# Editing a minibinder against 6-carboxy-5,6,7,8-tetrahydropterin synthase

The target is 6-carboxy-5,6,7,8-tetrahydropterin synthase from Peptococcaceae.

Target sequence: MALATIVKEFTFDAAHRLDGHHGHCGNIHGHTYKLQVGVCGAVRERPGASDDGMVMDFEELKEVVKTEIINRVDHQFLNEVLPFRTTAENISLWAVQVLRKAGLPVKFIRLYETPTSYVEVEERDVPVD

Starting binder sequence: MENLSKSEKLQLKLIFLLFEYGRLGGGKEAEELVKKFGPYDKESDDLSVIYVADMTEEELEALIKEMKKLVKEKKAQ

Modelled complex:
Amino acid sequence: MALATIVKEFTFDAAHRLDGHHGHCGNIHGHTYKLQVGVCGAVRERPGASDDGMVMDFEELKEVVKTEIINRVDHQFLNEVLPFRTTAENISLWAVQVLRKAGLPVKFIRLYETPTSYVEVEERDVPVD
Amino acid sequence: MENLSKSEKLQLKLIFLLFEYGRLGGGKEAEELVKKFGPYDKESDDLSVIYVADMTEEELEALIKEMKKLVKEKKAQ
Repeated sequence: MALATIVKEFTFDAAHRLDGHHGHCGNIHGHTYKLQVGVCGAVRERPGASDDGMVMDFEELKEVVKTEIINRVDHQFLNEVLPFRTTAENISLWAVQVLRKAGLPVKFIRLYETPTSYVEVEERDVPVD
Repeated sequence: MENLSKSEKLQLKLIFLLFEYGRLGGGKEAEELVKKFGPYDKESDDLSVIYVADMTEEELEALIKEMKKLVKEKKAQ
């Protein structure tokens, strides 16, 4: 049985503030986030099916992540749409939980809040809520 | 529900206009505008972060007006 990890990348623009932060993040500011979603599974053997030879169809992965994450946060003031302090860590933990609940076999999430700064969260390290 | 000041509402409006302009292909121009008004570090490429906290309401209103014009022009291309 051959295993592979596939990764799909998404971007979204959002604004937020980190109430109580002593630096610039305590004021309203905006990020272009980059979200990478890693899915691990067996390479499918489904002769004649469109997902033959795939861990899963990239279009299916795209649709799930857009529906569950991107459409909820893109062009939003995160303080109004997410019920937690919107650090990159907390957003990443939330993303794993949401995708897990949607039935996606997430292996990891990587969330860039700048081109050079990212948080990586592995699914096995996220508590079941 | 957040209780936002007038200044904070203007800050959000400007941030999302800058994002919209960048997505329409005005990214270099939007970057230059951010550099004029936001904190920056010359050794950083973190210009994807938009800070507008140091702008007065008058400055916010003026740049919002300019950005609306620029977005409208880009959409017409």

All structures here are predicted, and every change in binding is calculated from them rather than measured.

## 1. Glu2Ser, Glu8Asp and Ile15Val

The first candidate shortens three side chains of the starting binder, our initial baseline. Glu2, in the opening loop, and Glu8, in helix 1, form salt bridges with target Arg17, while Ile15 rests against target Ala15, Ile28 and His29.

The modelled interaction is essentially unchanged, and the baseline stays. Asp8 keeps its bridge, Ser2 loses its own, and Val15 only grazes the target. The full reach of Glu2 and Ile15 seems dispensable here.

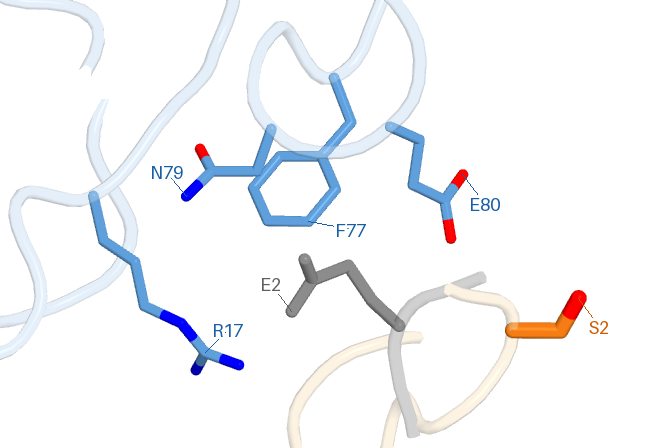
Glu2Ser near target Arg17, Phe77, Asn79 and Glu80, with the old side chain gray, the new one orange and target residues blue. These views use one predicted model apiece and draw its polar contacts as dashes; only those that persist from model to model count as bonds in the text.

## 2. Leu12Gly, Ser48Thr and Tyr51Pro

Binder Leu12, in helix 1, lies against target Ile28 and Phe77. In a later binder loop, Ser48 shares a backbone hydrogen bond with target Thr32, and Tyr51 meets target His24 and His29.

This candidate comes out far behind in the prediction. The new residues make only glancing contact, and the backbone bond disappears. Glycine removes a hydrophobic side chain and proline restricts the loop, so several causes are plausible.

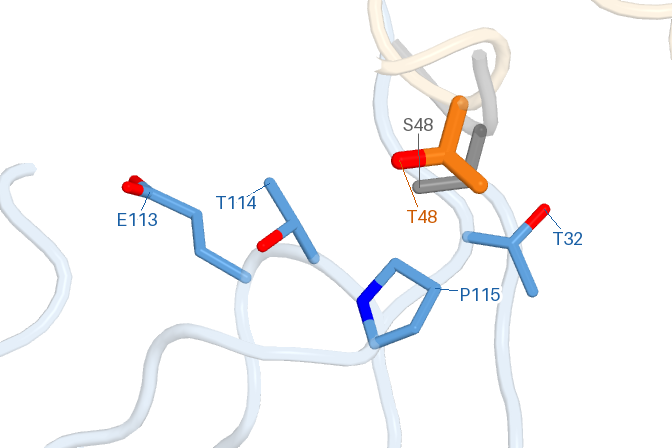
Ser48Thr beside target Thr32, Glu113, Thr114 and Pro115.

## 3. Phe19Ala and Tyr51Val

Two binder rings are replaced: Phe19 in helix 1, which covers target Asp13, Gly30 and His31, and Tyr51, which lies against target His24 and His29.

The modelled interaction gets weaker. Of those target partners, Ala19 retains only Asp13 and Val51 only His24. Reduced surface coverage is the likely cost, though it cannot be divided between the edits.

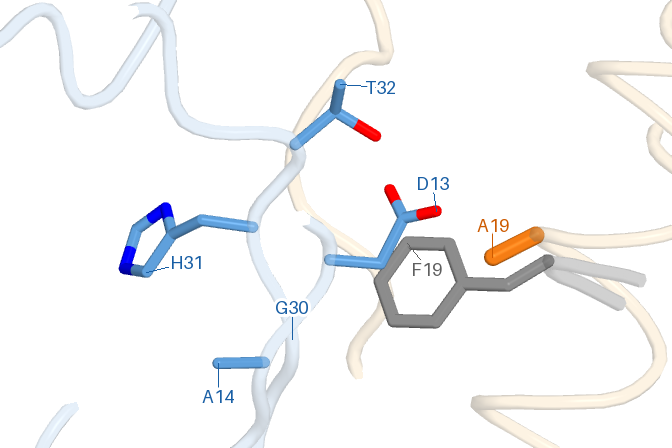
Phe19Ala with target Asp13, Gly30 and His31.

## 4. Ile15Val and Ile50Tyr

Binder Ile15 touches target Ala15, Ile28 and His29, while Ile50, in the loop, bonds backbone to backbone with target Gly30.

The calculation disfavors the pair. Both new residues merely brush the target, and the hydrogen bond is lost. Since Val15 is tolerated in candidate 1, suspicion falls on Tyr50, whose bulky ring may pull the loop backbone out of position.

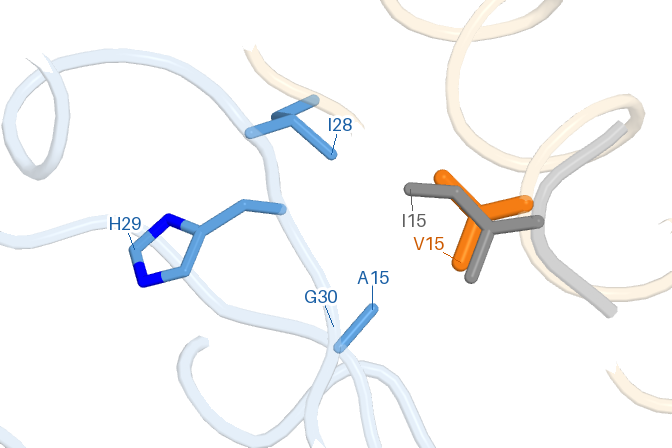
Ile15Val among target Ala15, Ile28, His29 and Gly30.

## 5. Glu8Val and Val49Ala

Binder Glu8 pairs with target Arg17 and leans on target Ile28. Val49, in the binder loop, contacts target His31.

The candidate falls behind in the prediction. Val8 still reaches target Ile28 but cannot form a salt bridge, and binder Glu2 loses its bridge too. Ala49 hardly reaches the surface. Leaving target Arg17 without an acidic partner probably hurts, as may the thinner loop contact.

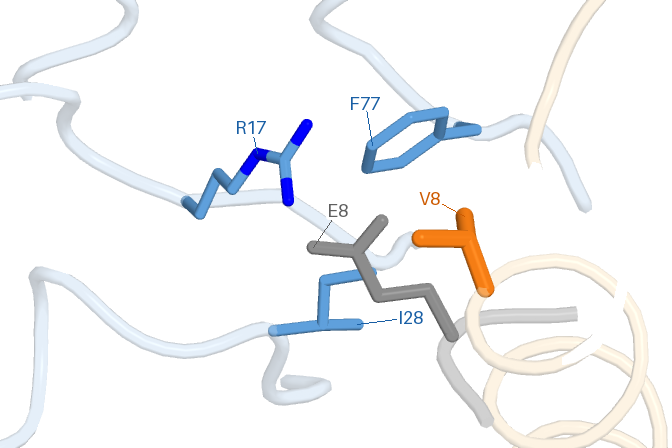
Glu8Val near target Arg17, Ile28 and Phe77.

## 6. Leu4Ile and Arg23Glu

Leu4, in the binder's opening loop, touches target Phe77. Arg23, in helix 1, forms a salt bridge with target Asp13.

The prediction is about level, so neither edit is kept. Ile4 preserves the hydrophobic contact. Glu23 brings a negative charge close to target Asp13 but also hydrogen-bonds to target His75, which may offset the lost bridge.

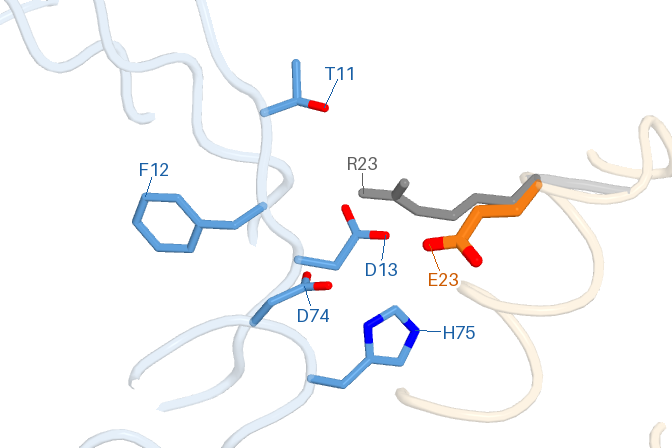
Arg23Glu with target Asp13, Asp74 and His75.

## 7. Ser48Met

Binder Ser48 holds target Thr32 through a hydrogen bond between their backbones.

The calculation shows no real preference, and the baseline stands. Met48 keeps that bond and lays its side chain against target Thr32 and Pro115. A backbone bond can survive a very different side chain, and added contact need not improve predicted binding.

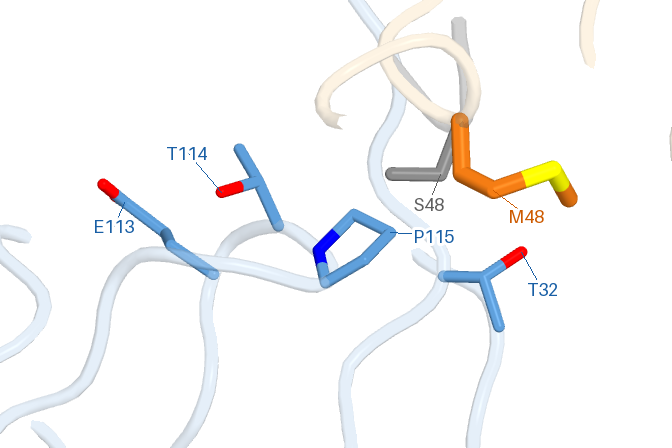
Ser48Met beside target Thr32, Glu113, Thr114 and Pro115.

## 8. Leu12Ile and Phe16Gly

Both edits fall in binder helix 1. Leu12 contacts target Ile28 and Phe77, and Phe16 spans target Ala14, Ala15, His75 and Gln76.

Here the modelled interaction weakens. Ile12 keeps the same partners, whereas Gly16 has no lasting contact. The missing ring is the likelier cause, and glycine's flexibility may also loosen the helix.

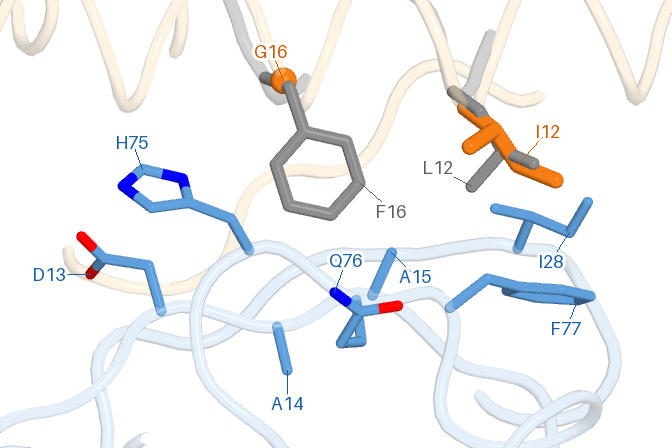
Phe16Gly and Leu12Ile with target Ala14, Ala15, Ile28, His75, Gln76 and Phe77.

## 9. Arg23Gln and Ala53Leu

Binder Arg23 pairs with target Asp13, and Ala53, in the loop, sits against target Asn27.

This combination is disfavored by the calculation. Gln23 replaces the salt bridge with a hydrogen bond, Leu53 additionally reaches target His24, and binder Ile15 loses target Ala15. Because even charge reversal at position 23 is tolerated in candidate 6, the larger residue at 53 is the more likely problem.

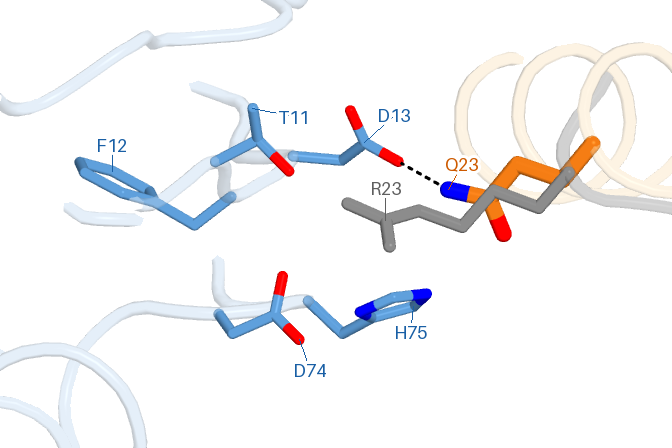
Arg23Gln near target Asp13, Asp74 and His75.

## 10. Phe19His

The ring of binder Phe19 lies over target Asp13, Gly30 and His31.

With this edit alone, the modelled interaction gets stronger, and the candidate becomes the baseline. His19 contacts target Asp13, Ala14 and Gly30. Nearby, binder Ile15 gains target Gly30 and binder Arg23 adds a salt bridge to target Asp74, although binder Phe16 loses target Ala14. A smaller, polar ring probably suits a patch containing an aspartate while still covering more surface than alanine could.

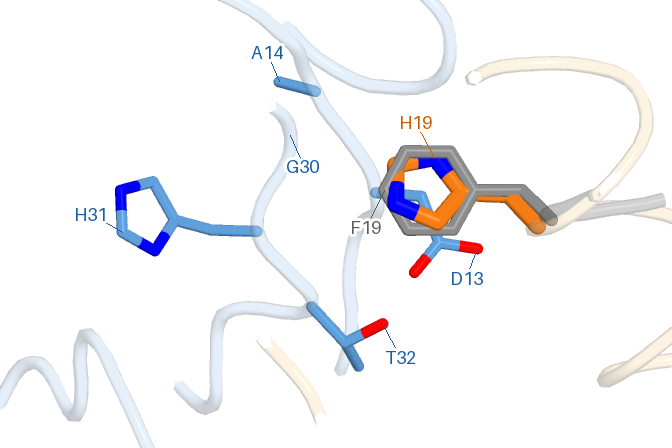
Phe19His among target Asp13, Ala14, Gly30 and His31.

## 11. Phe16Met and Ala30Arg

Binder Phe16 now touches target Ala15, His75 and Gln76. Ala30, in binder helix 2, has no stable contact.

The pair comes out ahead in the prediction, and both edits join the baseline. Met16 keeps target His75 and Gln76, while Arg30 just reaches target Thr32. Flexible methionine may fit more easily, or arginine may extend the interface, but the contacts do not show which matters.

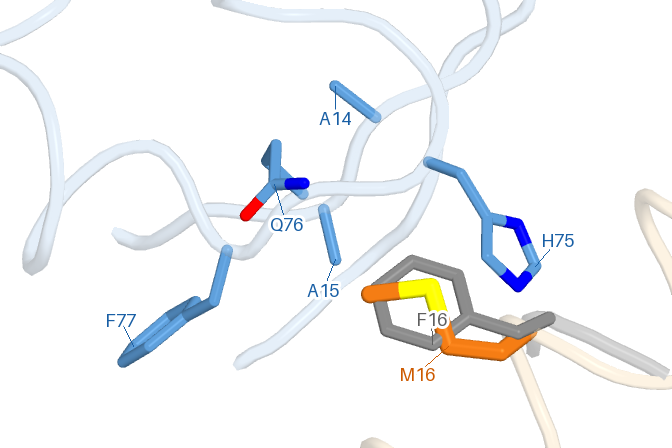
Phe16Met with target Ala15, His75 and Gln76.

## 12. Leu12His and Ala53Leu

Binder Leu12 occupies the hydrophobic patch formed by target Ile28 and Phe77, and binder Ala53 adjoins target Asn27.

The modelled interaction gets much weaker. His12 hydrogen-bonds to the target backbone at His75 and Phe77 but leaves Ile28, and contacts shift along helix 1. Leu53 still meets target Asn27. The new polar bonds may be a poor trade for hydrophobic contact, though Leu53 could share the blame.

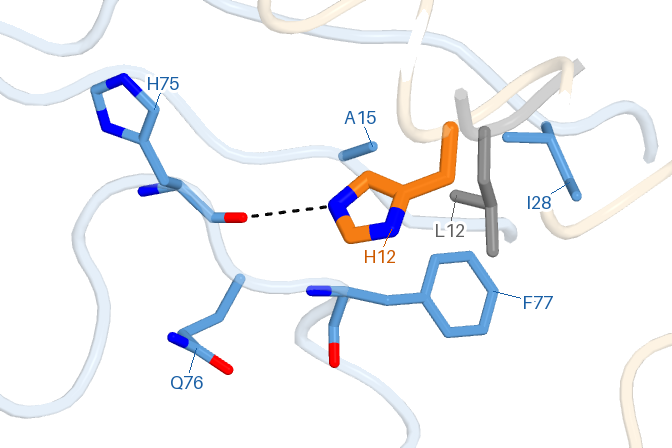
Leu12His near target Ile28, His75, Gln76 and Phe77.

## 13. Ile15Tyr, Asp46Asn and Ala53Asn

Binder Ile15 fits against target Ala15, Ile28 and His29. In the binder loop, Asp46 hydrogen-bonds to target Thr114 and Ala53 touches target Asn27.

The calculation strongly disfavors this candidate and cannot place it reliably, so there are no new contacts to interpret. Tyrosine may be too large for position 15, but that remains a guess.

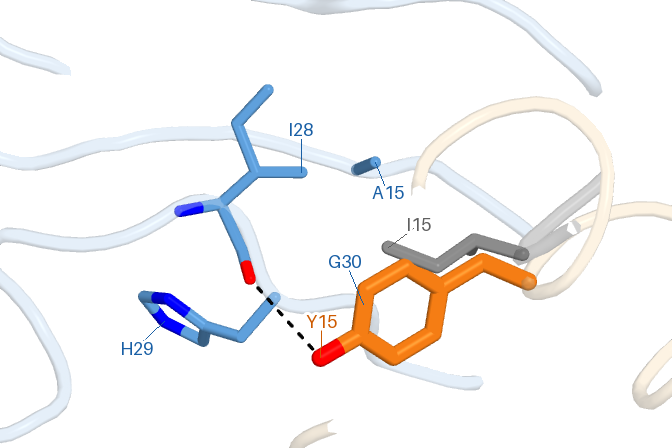
Ile15Tyr with target Ala15, Ile28, His29 and Gly30.

## 14. Glu2Asp and Leu4Glu

Binder Glu2 bridges to target Arg17, lies near target Asp19, and touches target Phe77, Asn79 and Glu80. Binder Leu4 also contacts that phenylalanine.

The prediction puts this candidate behind. Neither new residue holds a contact. Since Glu2Ser is tolerated in candidate 1, the likelier cause is Leu4Glu, which swaps a hydrophobic contact for a negative charge near an already acidic area.

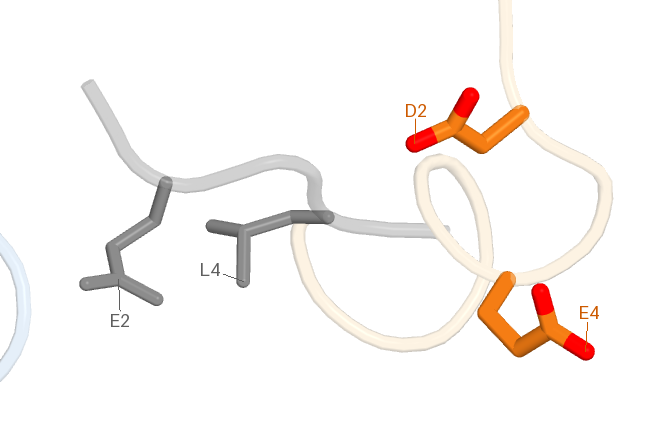
Glu2Asp and Leu4Glu, with the old binder laid onto the new pose and no target residue close enough to draw.

## 15. Leu18Ile, Gly25Ala and Pro39Ala

Leu18 and Gly25, in binder helix 1, have no persistent target contact. Pro39, in a binder loop, touches target His24.

The calculation favors the trio, which is carried into the baseline. None of the new residues steadily touches the target. Elsewhere, binder Arg30 hydrogen-bonds to target Thr32, and binder Asp41 and Glu43 engage target His24. Binder Asp46 and Tyr51 loosen from target Thr114 and His29, respectively. The benefit looks indirect: alanine may steady the helix, and removing proline may let the loop settle differently.

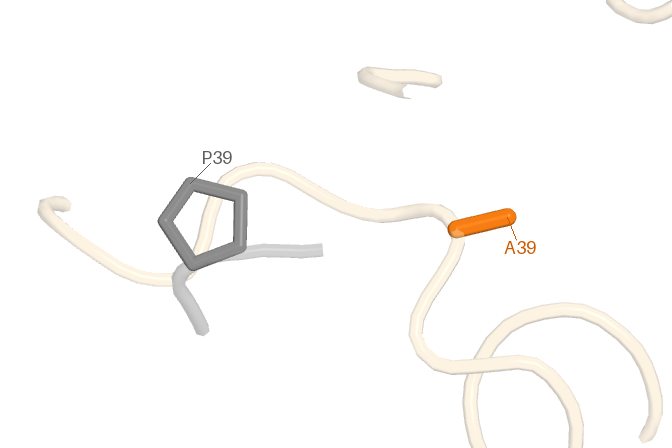
Pro39Ala, with the old binder laid onto the new pose and no target residue near enough to show.

## 16. Glu8Arg and Asp46Ser

Binder Glu8 pairs with target Arg17 and contacts target Ile28, while binder Asp46 now only skims target Thr114.

This candidate lands far behind in the prediction, with no dependable placement on the target. Repulsion between the new arginine and target Arg17 is a plausible cause, although a role for Asp46 in shaping the binder loop cannot be excluded.

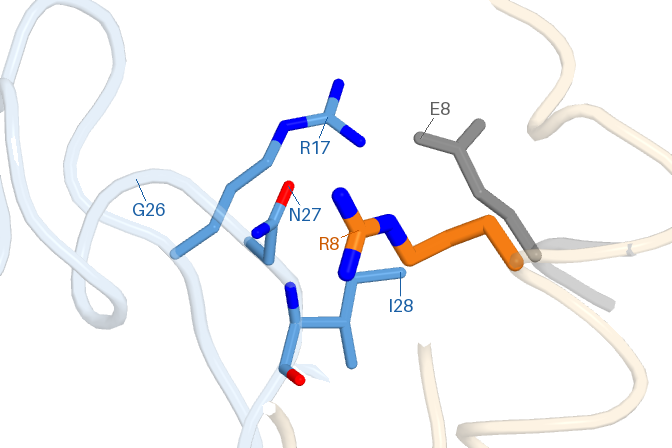
Glu8Arg laid onto the earlier design's pose, near target Arg17, Gly26, Asn27 and Ile28.

## 17. Ala53Ile

The methyl group of binder Ala53 sits beside target Asn27.

The modelled interaction becomes weaker. Ile53 keeps that contact, but other pairs separate: binder Tyr51 and target Asn27, binder Glu43 and target His24, and binder Ile15 and target Ala15. Tyr51 does regain target His29. Extra bulk probably nudges the binder out of position, consistent with the setbacks involving leucine and asparagine here.

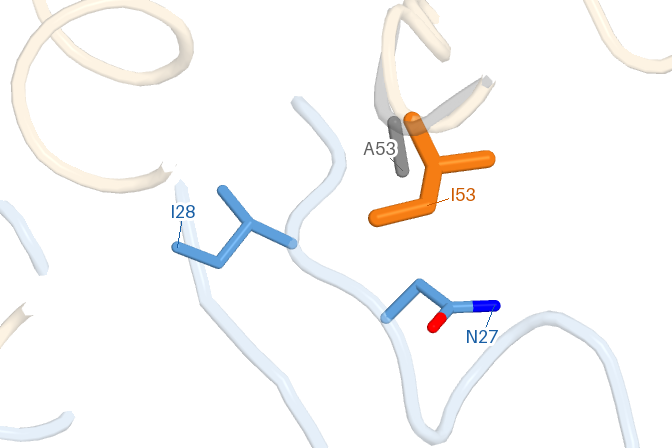
Ala53Ile beside target Asn27 and Ile28.

## The resulting design

Candidate 15 is the best overall. It carries Phe16Met, Leu18Ile, Phe19His, Gly25Ala, Ala30Arg and Pro39Ala, and comes out far ahead of the starting binder in the prediction, with a confidently modelled interface.

Final binder sequence: MENLSKSEKLQLKLIMLIHEYGRLAGGKEREELVKKFGAYDKESDDLSVIYVADMTEEELEALIKEMKKLVKEKKAQ

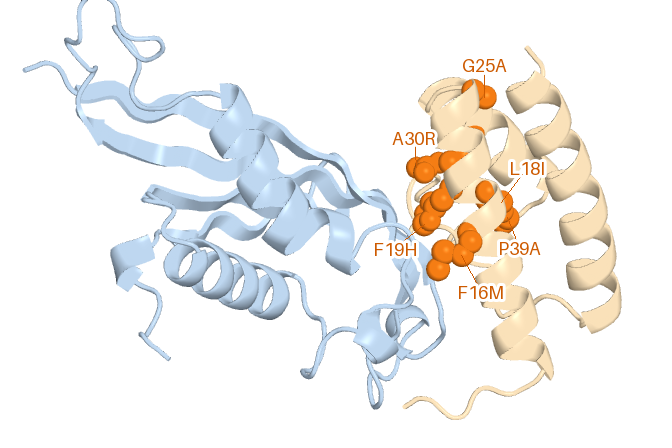
The final complex, with the target pale blue, the binder pale orange and side chains that differ from the start as orange spheres.

## What this target wants from a binder

Along binder helix 1, the predictions favor an acidic residue at position 8 facing target Arg17, and aliphatic side chains at 12 and 15 around target Ile28. Binder positions 4 and 12 meet target Phe77, and both accept leucine or isoleucine. Position 16 appears to need a substantial side chain, such as methionine, against target His75 and Gln76. Histidine at 19 is the only gain isolated by a single edit, and in the final model it hydrogen-bonds to the backbone of target His31. Binder Arg23 pairs with target Asp13 and Asp74, though its charge seems negotiable.

In the later binder loop, the predictions favor keeping Val49 and Tyr51 against the target's histidines, the Ile50 backbone bonded to target Gly30, and a small alanine at 53. Polar contacts from binder Arg30 to target Thr32 and binder Asp41 to target His24 appear after edits elsewhere, so positions outside the interface deserve attention too.

The predictions argue against bulk at binder position 53. With less certainty, because the edits come in groups, they also disfavor negative charge at 4, loss or reversal of the charge at 8, glycine at 12 or 16, histidine at 12, tyrosine at 15 or 50, and removal of the aromatic rings at 19 and 51.